# Designing a minibinder for a helical patch on an MqsR family toxin

How do you cover a greasy helix without offending the charges beside it? That is the problem at this site on a type II toxin-antitoxin system MqsR family toxin from Bacillales, where leucines, a valine and a phenylalanine share a helix with glutamines, lysines and an aspartate.

The target: MSLSLQQQLLEFVKKDQVKKFLDRLRKLDVTFTFDREDESRNRDTMTKLGLMETKEVYDIIRILEYTDYSSGPEENTSPYAPKFFKDGEVWKFGKVVKGLVELEVYIKVCFKEHKGKGYTACISFHEPHSKINYPLK

The starting 90-residue minibinder: SMTKDEREDEAAQAIAKIILGPFLYLAPIAERGLQGGLTEEEKKQLRDLVAVVEGKIAELEKMSAEDAQELLGRLQQLVSDFKEVLAINA

The predicted pose of the binder on its target:
């Protein structure tokens, strides 16, 4: 019982943190800066779904809900991330996206505050290697 | 401007943040205490958190918003669990 209660209270507080991050995310310009290792996987996923422009991926990111949360904030450990974002924080989500087909998509965004302004980039938008956990679902 | 429900949910989140740290520290102490053997200092720490949480329960009982009601149930369980441990270690 007490382990369950510890987890429940952690999730209650994490929900607020994620909601606040998503509110900030919706107000920022999101850029697509694909990790070089992910580039072909990201584009393959877009093609399978029939997403023709990166704006369509951005629109999907803007409608993420806290129940889509998987993990974060975490350190950005990608060796191929854009230099500006290497010291940013990483947030990971999953979402079932309905396009030409229906796919569960792994979504990784990086956030950084620089000189009082927030910046975000989508690093990953591809099918997962393993099952995505949704601790707030 | 925020609605009543939004203000209450925000207040509930603030309460949870106040309680979370102390609870995470004391929860393993309480778990061990199910077998008895808590020190007087450990029992005092449990009693002190219970008193704080009971005050927050009273605040939450005046609310009806969804997050406030969810947190109310969680904190009631916290108090029940800690009081059980204190009784074992009386």
């Amino acid at each position: 019982m007490s382990l369950s209660l510890q987890q429940q209270l952690l999730e209650f507080v994490k929900k607020d943190q994620v909601k606040k991050f998503l509110d900030r995310l919706r107000k920022l310009d999101v850029t697509f800066t694909f990790d070089r290792e992910d580039e072909s996987r990201n584009r393959d996923t877009m093609t399978k779904l029939g997403l023709m422009e990166t704006k369509e991926v951005y629109d999907i990111i803007r409608i993420l809900e806290y129940t889509d949360y998987s993990s974060g904030p975490e350190e950005n450990t990608s060796p191929y991330a854009p230099k500006f974002f290497k010291d940013g924080e990483v947030w990971k989500f999953g979402k079932v996206v309905k396009g030409l087909v229906e796919l569960e998509v792994y979504i990784k965004v990086c956030f950084k505050e620089h000189k009082g302004k927030g910046y975000t980039a989508c690093i990953s938008f591809h099918e997962p290697h393993s099952k995505i956990n949704y601790p707030l679902k | 401007s925020m609605t009543k429900d939004e203000r209450e949910d925000e207040a509930a989140q603030a309460i949870a943040k106040i309680i979370l740290g102390p609870f995470l520290y004391l929860a393993p102490i309480a778990e061990r205490g199910l077998q008895g053997g808590l020190t007087e200092e450990e029992k005092k720490q449990l009693r002190d958190l219970v008193a704080v949480v009971e005050g927050k329960i009273a605040e939450l009982e005046k609310m009806s918003a969804e997050d406030a009601q969810e947190l109310l149930g969680r904190l009631q369980q916290l108090v029940s669990d800690f009081k059980e441990v204190l009784a074992i270690n009386a």

The binder's first and third helices meet the target's N-terminal helix. Each trial makes a few simultaneous swaps in the incumbent, the best design so far, and is compared with it. All structures here are computer models, and every binding outcome is predicted from them rather than measured.

## L20K and A27V

Can a lysine sit mid-interface? Binder Leu20 rests on the target's Leu9, Leu10 and Val13, and binder Ala27 on its Gln6.

Predicted affinity decreases sharply, and the model cannot place the binder reliably. Burying a charge among hydrocarbons is the likely cost, though the branched valine may contribute.

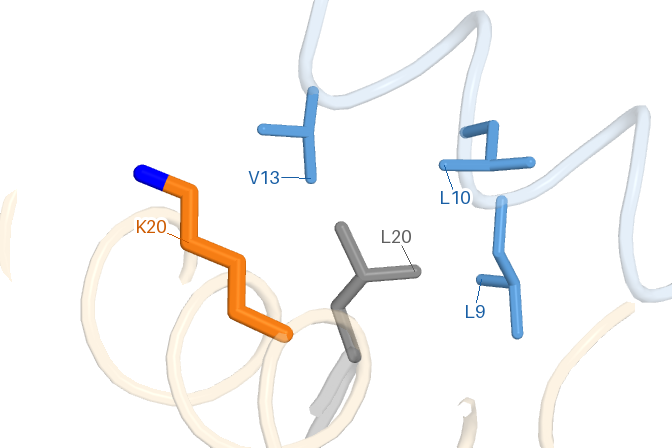
L20K, overlaid on the earlier design's pose, by target Leu9, Leu10 and Val13, with the old side chain gray, the new one orange and target residues blue. These views use one predicted model apiece and draw its polar contacts as dashes; some don't hold up in repeat predictions, and the text doesn't count them.

## A16S, A27S and L78H

What do small polar groups do here? Binder Ala16 touches target Phe12, binder Ala27 meets target Gln6, and binder Leu78 grazes target Leu5.

The trio is predicted to be strongly deleterious. With no dependable complex to inspect, we can only suspect that the new polar groups give up water without finding partners.

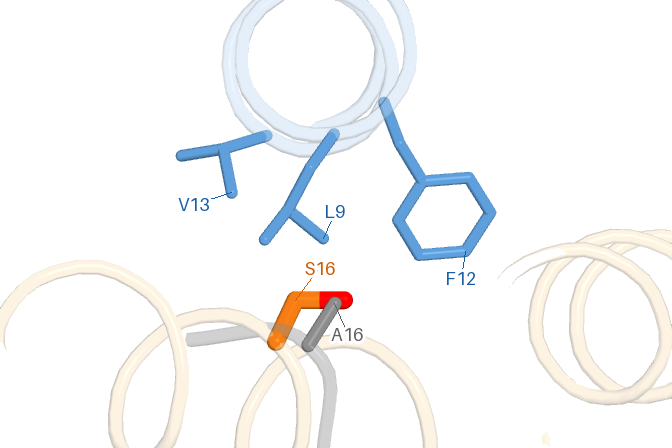
A16S beside target Leu9, Phe12 and Val13.

## E31Q and L71V

How about removing a charge and shortening a leucine? Binder Glu31 brushes target Ser2, while binder Leu71 leans on target Phe12.

Predicted affinity decreases. The new glutamine contacts target Met1 and the valine still reaches Phe12, but binder Phe23 loses target Leu9 and binder Asp67 loses its salt bridge to target Lys15. The shorter side chain may shift how the helices sit.

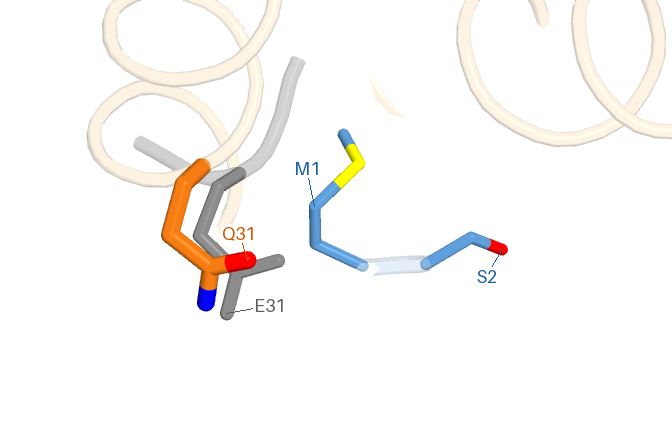
E31Q near target Met1 and Ser2.

## F23S and L71F

Can an aromatic ring move between helices? Binder Phe23 covers the target's Leu5, Gln6 and Leu9, and binder Leu71 abuts its Phe12.

This exchange is predicted to impair binding severely, leaving no trustworthy arrangement of the chains. Serine probably leaves the leucines uncovered, and the new ring may crowd its neighbors.

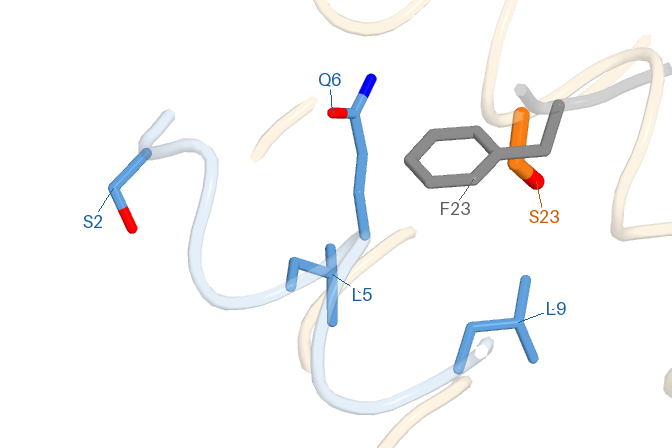
F23S with target Ser2, Leu5, Gln6 and Leu9.

## Q13D, L24F and Q77L

What happens with an added acid and two hydrophobic swaps? Binder Gln13 lies against target Phe12 and Asp16, hydrogen-bonding to the Phe12 backbone. Binder Leu24 touches target Gln6 and Leu10, and binder Gln77 touches target Leu5.

Predicted affinity decreases steeply. The aspartate pairs with target Lys20 but sits close to target Asp16 and lets go of Phe12. The phenylalanine keeps the old contacts, while the new leucine hardly reaches Leu5. Repulsion and looser packing could both matter.

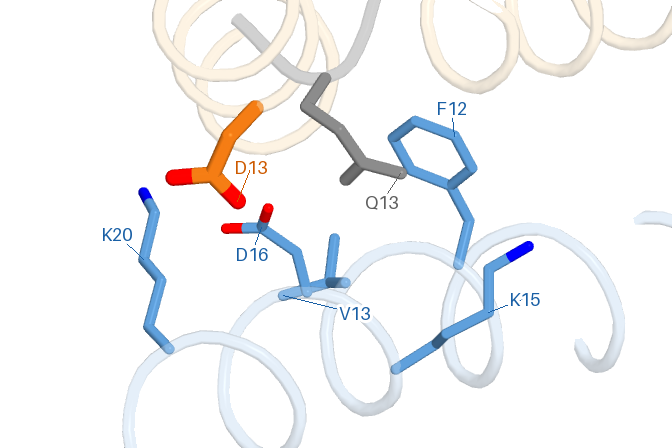
Q13D among target Phe12, Asp16 and Lys20.

## A16V, F23M and E70D

Do swaps within a chemical class matter? Binder Ala16 and Glu70 both touch target Phe12, and Glu70 forms a salt bridge with target Lys15. Binder Phe23 spans target Leu5, Gln6 and Leu9.

Together they are predicted to be deleterious. Each replacement keeps its partners, but binder Gln13 leaves target Phe12 and binder Lys17 leaves target Val13. Extra bulk at binder position 16 may push these neighbors away.

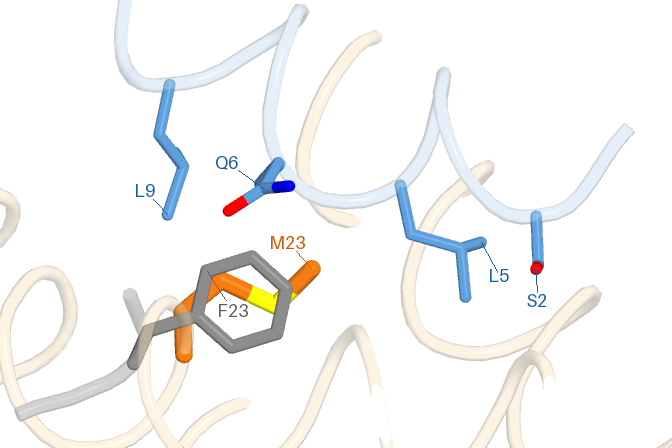
F23M facing target Leu5, Gln6 and Leu9.

## K17F and R74K

What if two basic residues change? Binder Lys17 touches target Val13 and pairs with target Asp16, close to the like charge of target Lys20. Binder Arg74 lies along target Leu5, Gln8 and Leu9 and hydrogen-bonds to Gln8.

The pair is predicted to be neutral. The new lysine reproduces the arginine's contacts, and the phenylalanine only skims Val13. Losing an attraction and a repulsion together may roughly cancel.

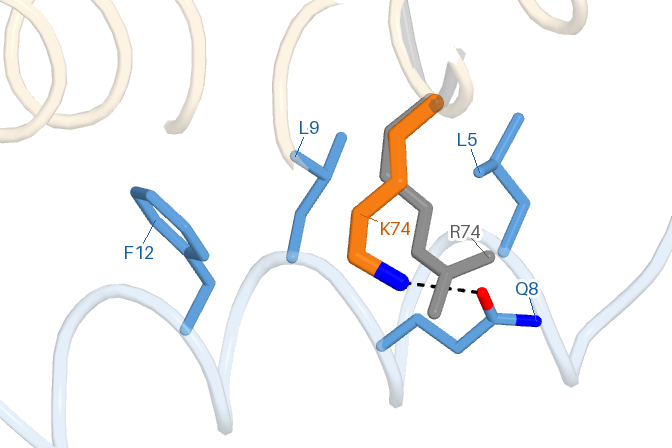
R74K alongside target Leu5, Gln8, Leu9 and Phe12.

## Q13R and E70D

Does a positive charge suit the spot by target Asp16? Binder Gln13 contacts that residue and target Phe12, while binder Glu70 meets Phe12 and target Lys15.

Binding is predicted to be greatly impaired. The arginine forms a salt bridge with Asp16 but approaches target Lys19, and the shorter acid loses Lys15. Farther off, binder contacts with target Leu5, Gln6 and Leu10 slip, suggesting that the new ion pair cannot offset a poorer fit.

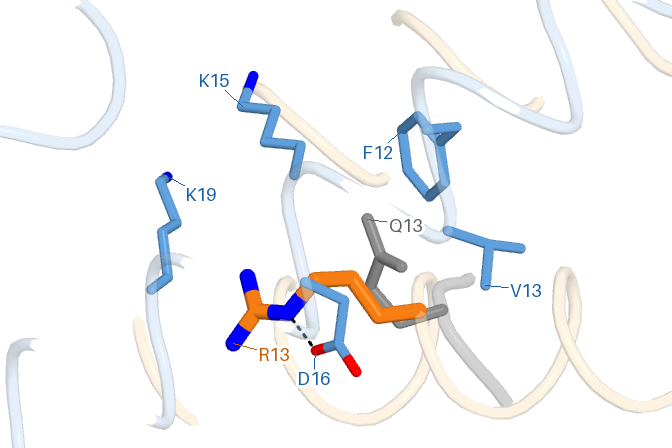
Q13R near target Phe12, Asp16 and Lys19.

## A27P, L71I and R74N

How do proline, isoleucine and asparagine fare? Binder Ala27 sits on target Gln6, binder Leu71 on target Phe12, and binder Arg74 across target Leu5, Gln8 and Leu9.

The set is predicted to be highly deleterious, and no convincing complex emerges. Proline may distort the first helix, and asparagine is probably too short to cover the leucines.

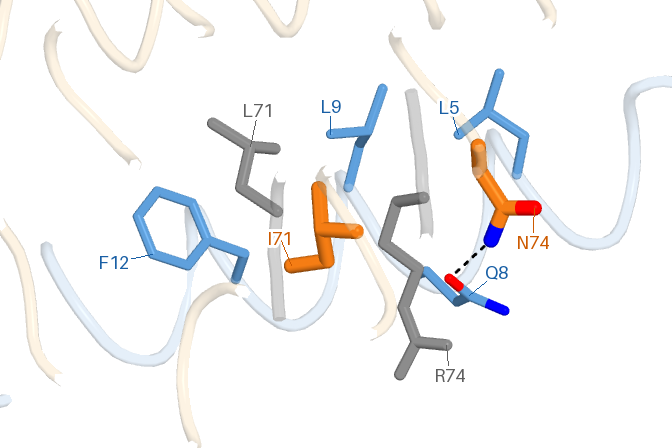
R74N and L71I with target Leu5, Gln8, Leu9 and Phe12.

## Q13I and R74K

Does binder Gln13 need its hydrogen bond to the target's Phe12 backbone? It becomes isoleucine, while binder Arg74, over target Leu5, Gln8 and Leu9, again becomes lysine.

Predicted affinity is essentially unchanged. Isoleucine touches target Phe12 and Asp16 without that bond, and lysine keeps the arginine's partners, though binder Leu20 loses target Val13. The hydrogen bond appears replaceable by nonpolar contact.

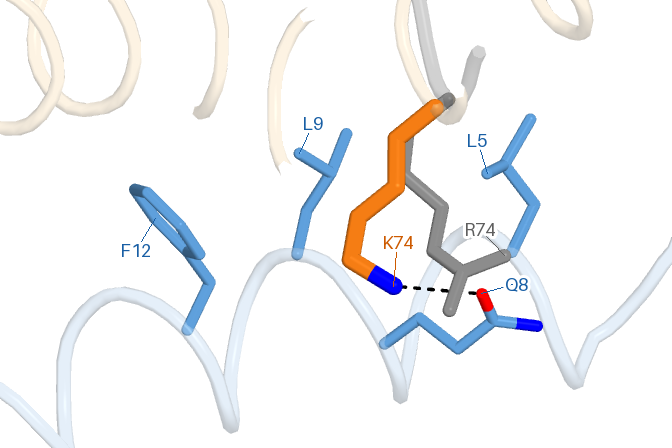
R74K next to target Leu5, Gln8 and Leu9.

## F23V and D67V

Can valine stand in for both a ring and an acid? Binder Phe23 covers target Leu5, Gln6 and Leu9, and binder Asp67 touches target Phe12 while pairing with target Lys15.

Here predicted affinity decreases dramatically. Binder Val23 reaches only Leu9, binder Val67 keeps Phe12 without the salt bridge, and binder Arg74 leaves both leucines. Lost coverage and lost charge pairing are both plausible causes.

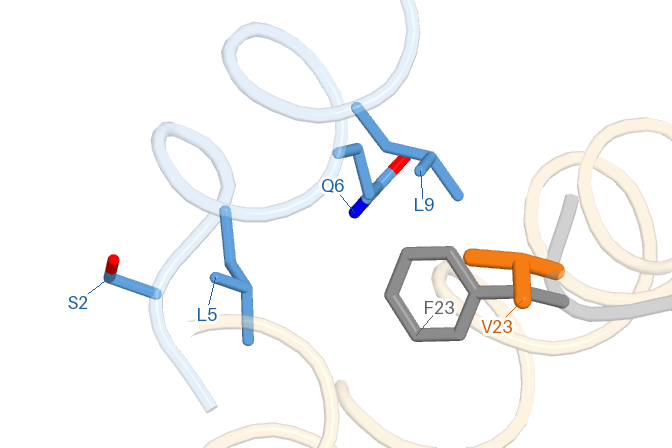
F23V opposite target Leu5, Gln6 and Leu9.

## Q13M, D67I and Q77I

What if the polar rim turns greasy? Binder Gln13 meets target Phe12 and Asp16, binder Asp67 meets target Phe12 and Lys15, and binder Gln77 meets target Leu5.

The swaps are predicted to impair binding heavily, with the binder's placement left uncertain. Since isoleucine was tolerated at binder position 13, suspicion falls more on the missing acid or the branched residues in the third helix.

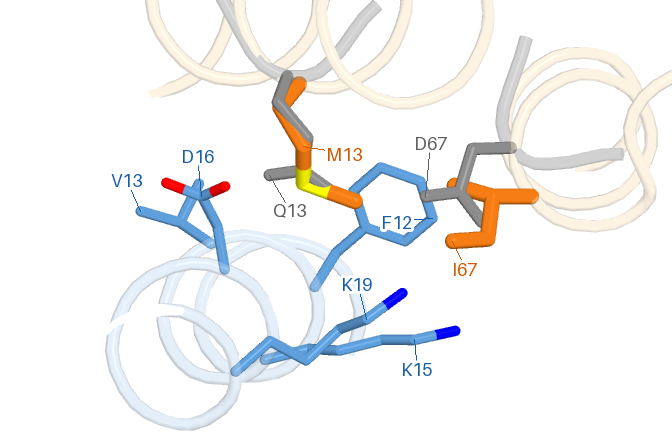
Q13M and D67I around target Phe12, Lys15, Asp16 and Lys19.

## A16M, L24V and E70D

Can bulk be redistributed? Binder Ala16, on target Phe12, grows. Binder Leu24, on target Gln6 and Leu10, shrinks, as does binder Glu70, on target Phe12 and Lys15.

The result is a decrease in predicted affinity. Methionine reaches target Leu9, Phe12 and Val13, and aspartate keeps its partners, but valine scarcely touches Gln6 and misses Leu10. Binder Leu20 also loses Leu9, so methionine may be displacing useful packing.

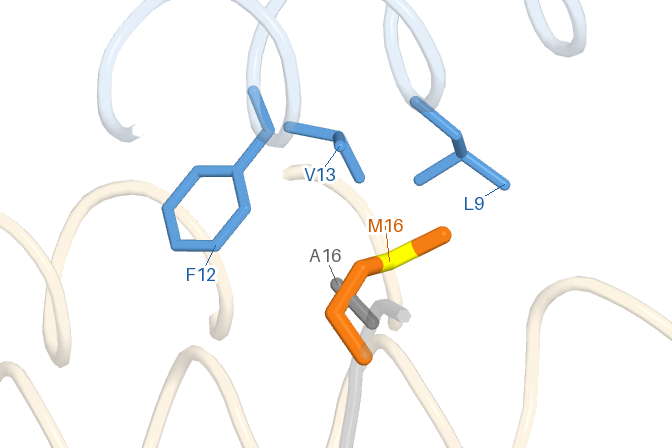
A16M against target Leu9, Phe12 and Val13.

## Q13F and R74L

What comes of trading hydrogen bonds for hydrocarbon? Binder Gln13 bonds to the target's Phe12 backbone beside Asp16, and binder Arg74 bonds to target Gln8 while lying over Leu5 and Leu9.

This pair is predicted to be beneficial and becomes the incumbent. Phenylalanine packs against Phe12 and Asp16, while leucine keeps Leu5, Gln8 and Leu9 and adds Phe12. Burying the target's ring from both helices probably helps, though neither swap is tested alone. Binder Asp67 also gains a salt bridge to target Lys19, but that appeared in several losing designs too.

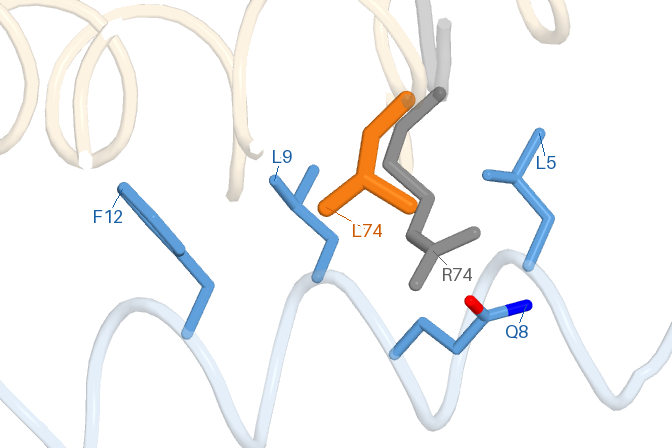
R74L with target Leu5, Gln8, Leu9 and Phe12.

## L71E and V85E

Is there room for more acid on the third helix? Binder Leu71 touches target Phe12, whereas binder Val85 has no lasting target contact.

Predicted affinity decreases drastically and the model finds no credible binding position, so both swaps are dropped. A carboxylate against the ring is probably costly, and either glutamate might unsettle the binder's fold.

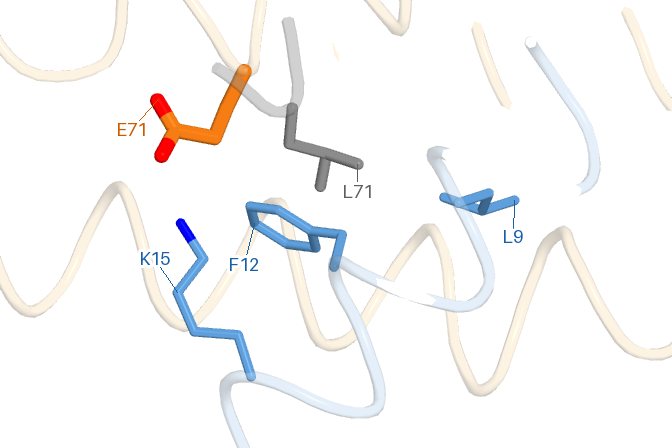
L71E, overlaid on the earlier design's pose, near target Leu9, Phe12 and Lys15.

## I15F, L20I and P28Q

What about one central swap and two off the interface? Binder Leu20 sits on target Leu9, Leu10 and Val13, while binder Ile15 and Pro28 make no consistent target contact.

The combination is predicted to improve binding, and all three swaps join the incumbent. Isoleucine keeps the same partners, the other two remain off the target, and binder Phe13 now also touches target Lys15. These contacts explain little, although removing a proline might steady the first helix.

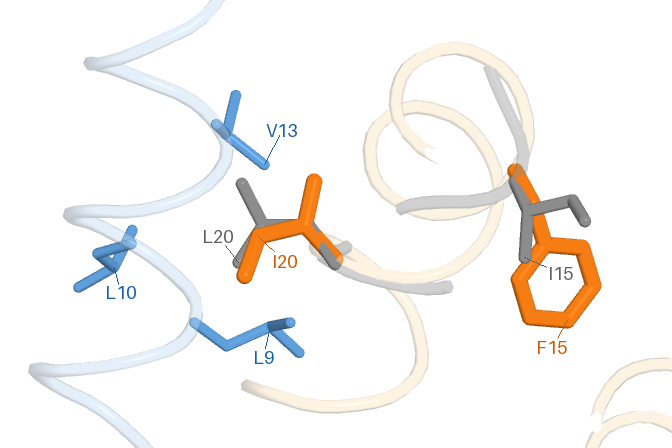
L20I and I15F, shown with target Leu9, Leu10 and Val13.

## L24Y and L74S

Can hydroxyl-bearing residues replace two leucines? Binder Leu24 contacts target Gln6 and Leu10, and binder Leu74 contacts target Leu5, Gln8, Leu9 and Phe12.

These swaps are predicted to be deleterious and are not kept. Tyrosine retains only Gln6, and serine hydrogen-bonds to Gln8 but gives up the packing. The exposed nonpolar surface likely costs more than that bond returns.

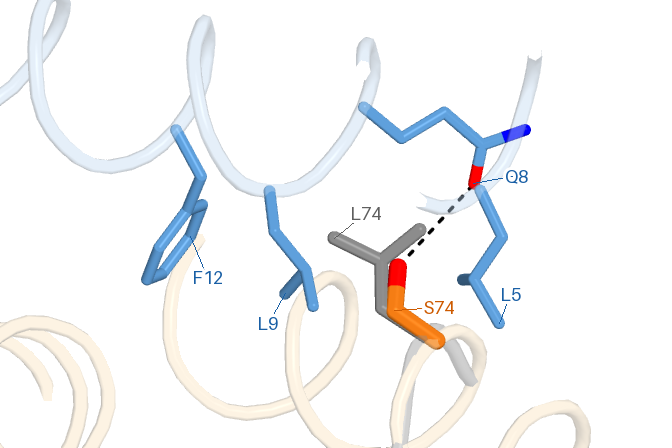
L74S across from target Leu5, Gln8, Leu9 and Phe12.

## What this target wants

The best design carries Q13F, I15F, L20I, P28Q and R74L. Its interface is confidently modelled, and its predicted binding is far better than the starting design's.

The final sequence: SMTKDEREDEAAFAFAKIIIGPFLYLAQIAERGLQGGLTEEEKKQLRDLVAVVEGKIAELEKMSAEDAQELLGLLQQLVSDFKEVLAINA

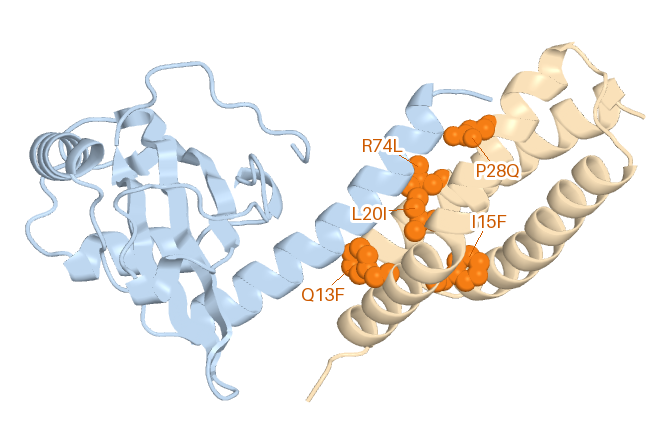
The whole final complex, with the target pale blue, the binder pale orange and side chains that differ from the start as orange spheres.

The predictions favor continuous nonpolar cover over the target's Leu5, Leu9, Leu10, Phe12 and Val13. The binder supplies it with an aliphatic residue at 20, a ring at 23 and leucines at 24, 71 and 74, plus phenylalanine at 13 against the target's ring. Alanines at 16 and 27 appear to suit a close fit.

At the rim, the models favor keeping binder Asp67 and Glu70 facing target Lys15, with Asp67 also reaching target Lys19. Binder Lys17's salt bridge seems dispensable.

The predictions argue against charges at binder positions 13, 20 and 71, short polar residues at 23 and 74, and proline at 27. Because the swaps always came in groups, each preference is an inference, but together they favor covering the greasy stripe over adding polar bonds at its expense.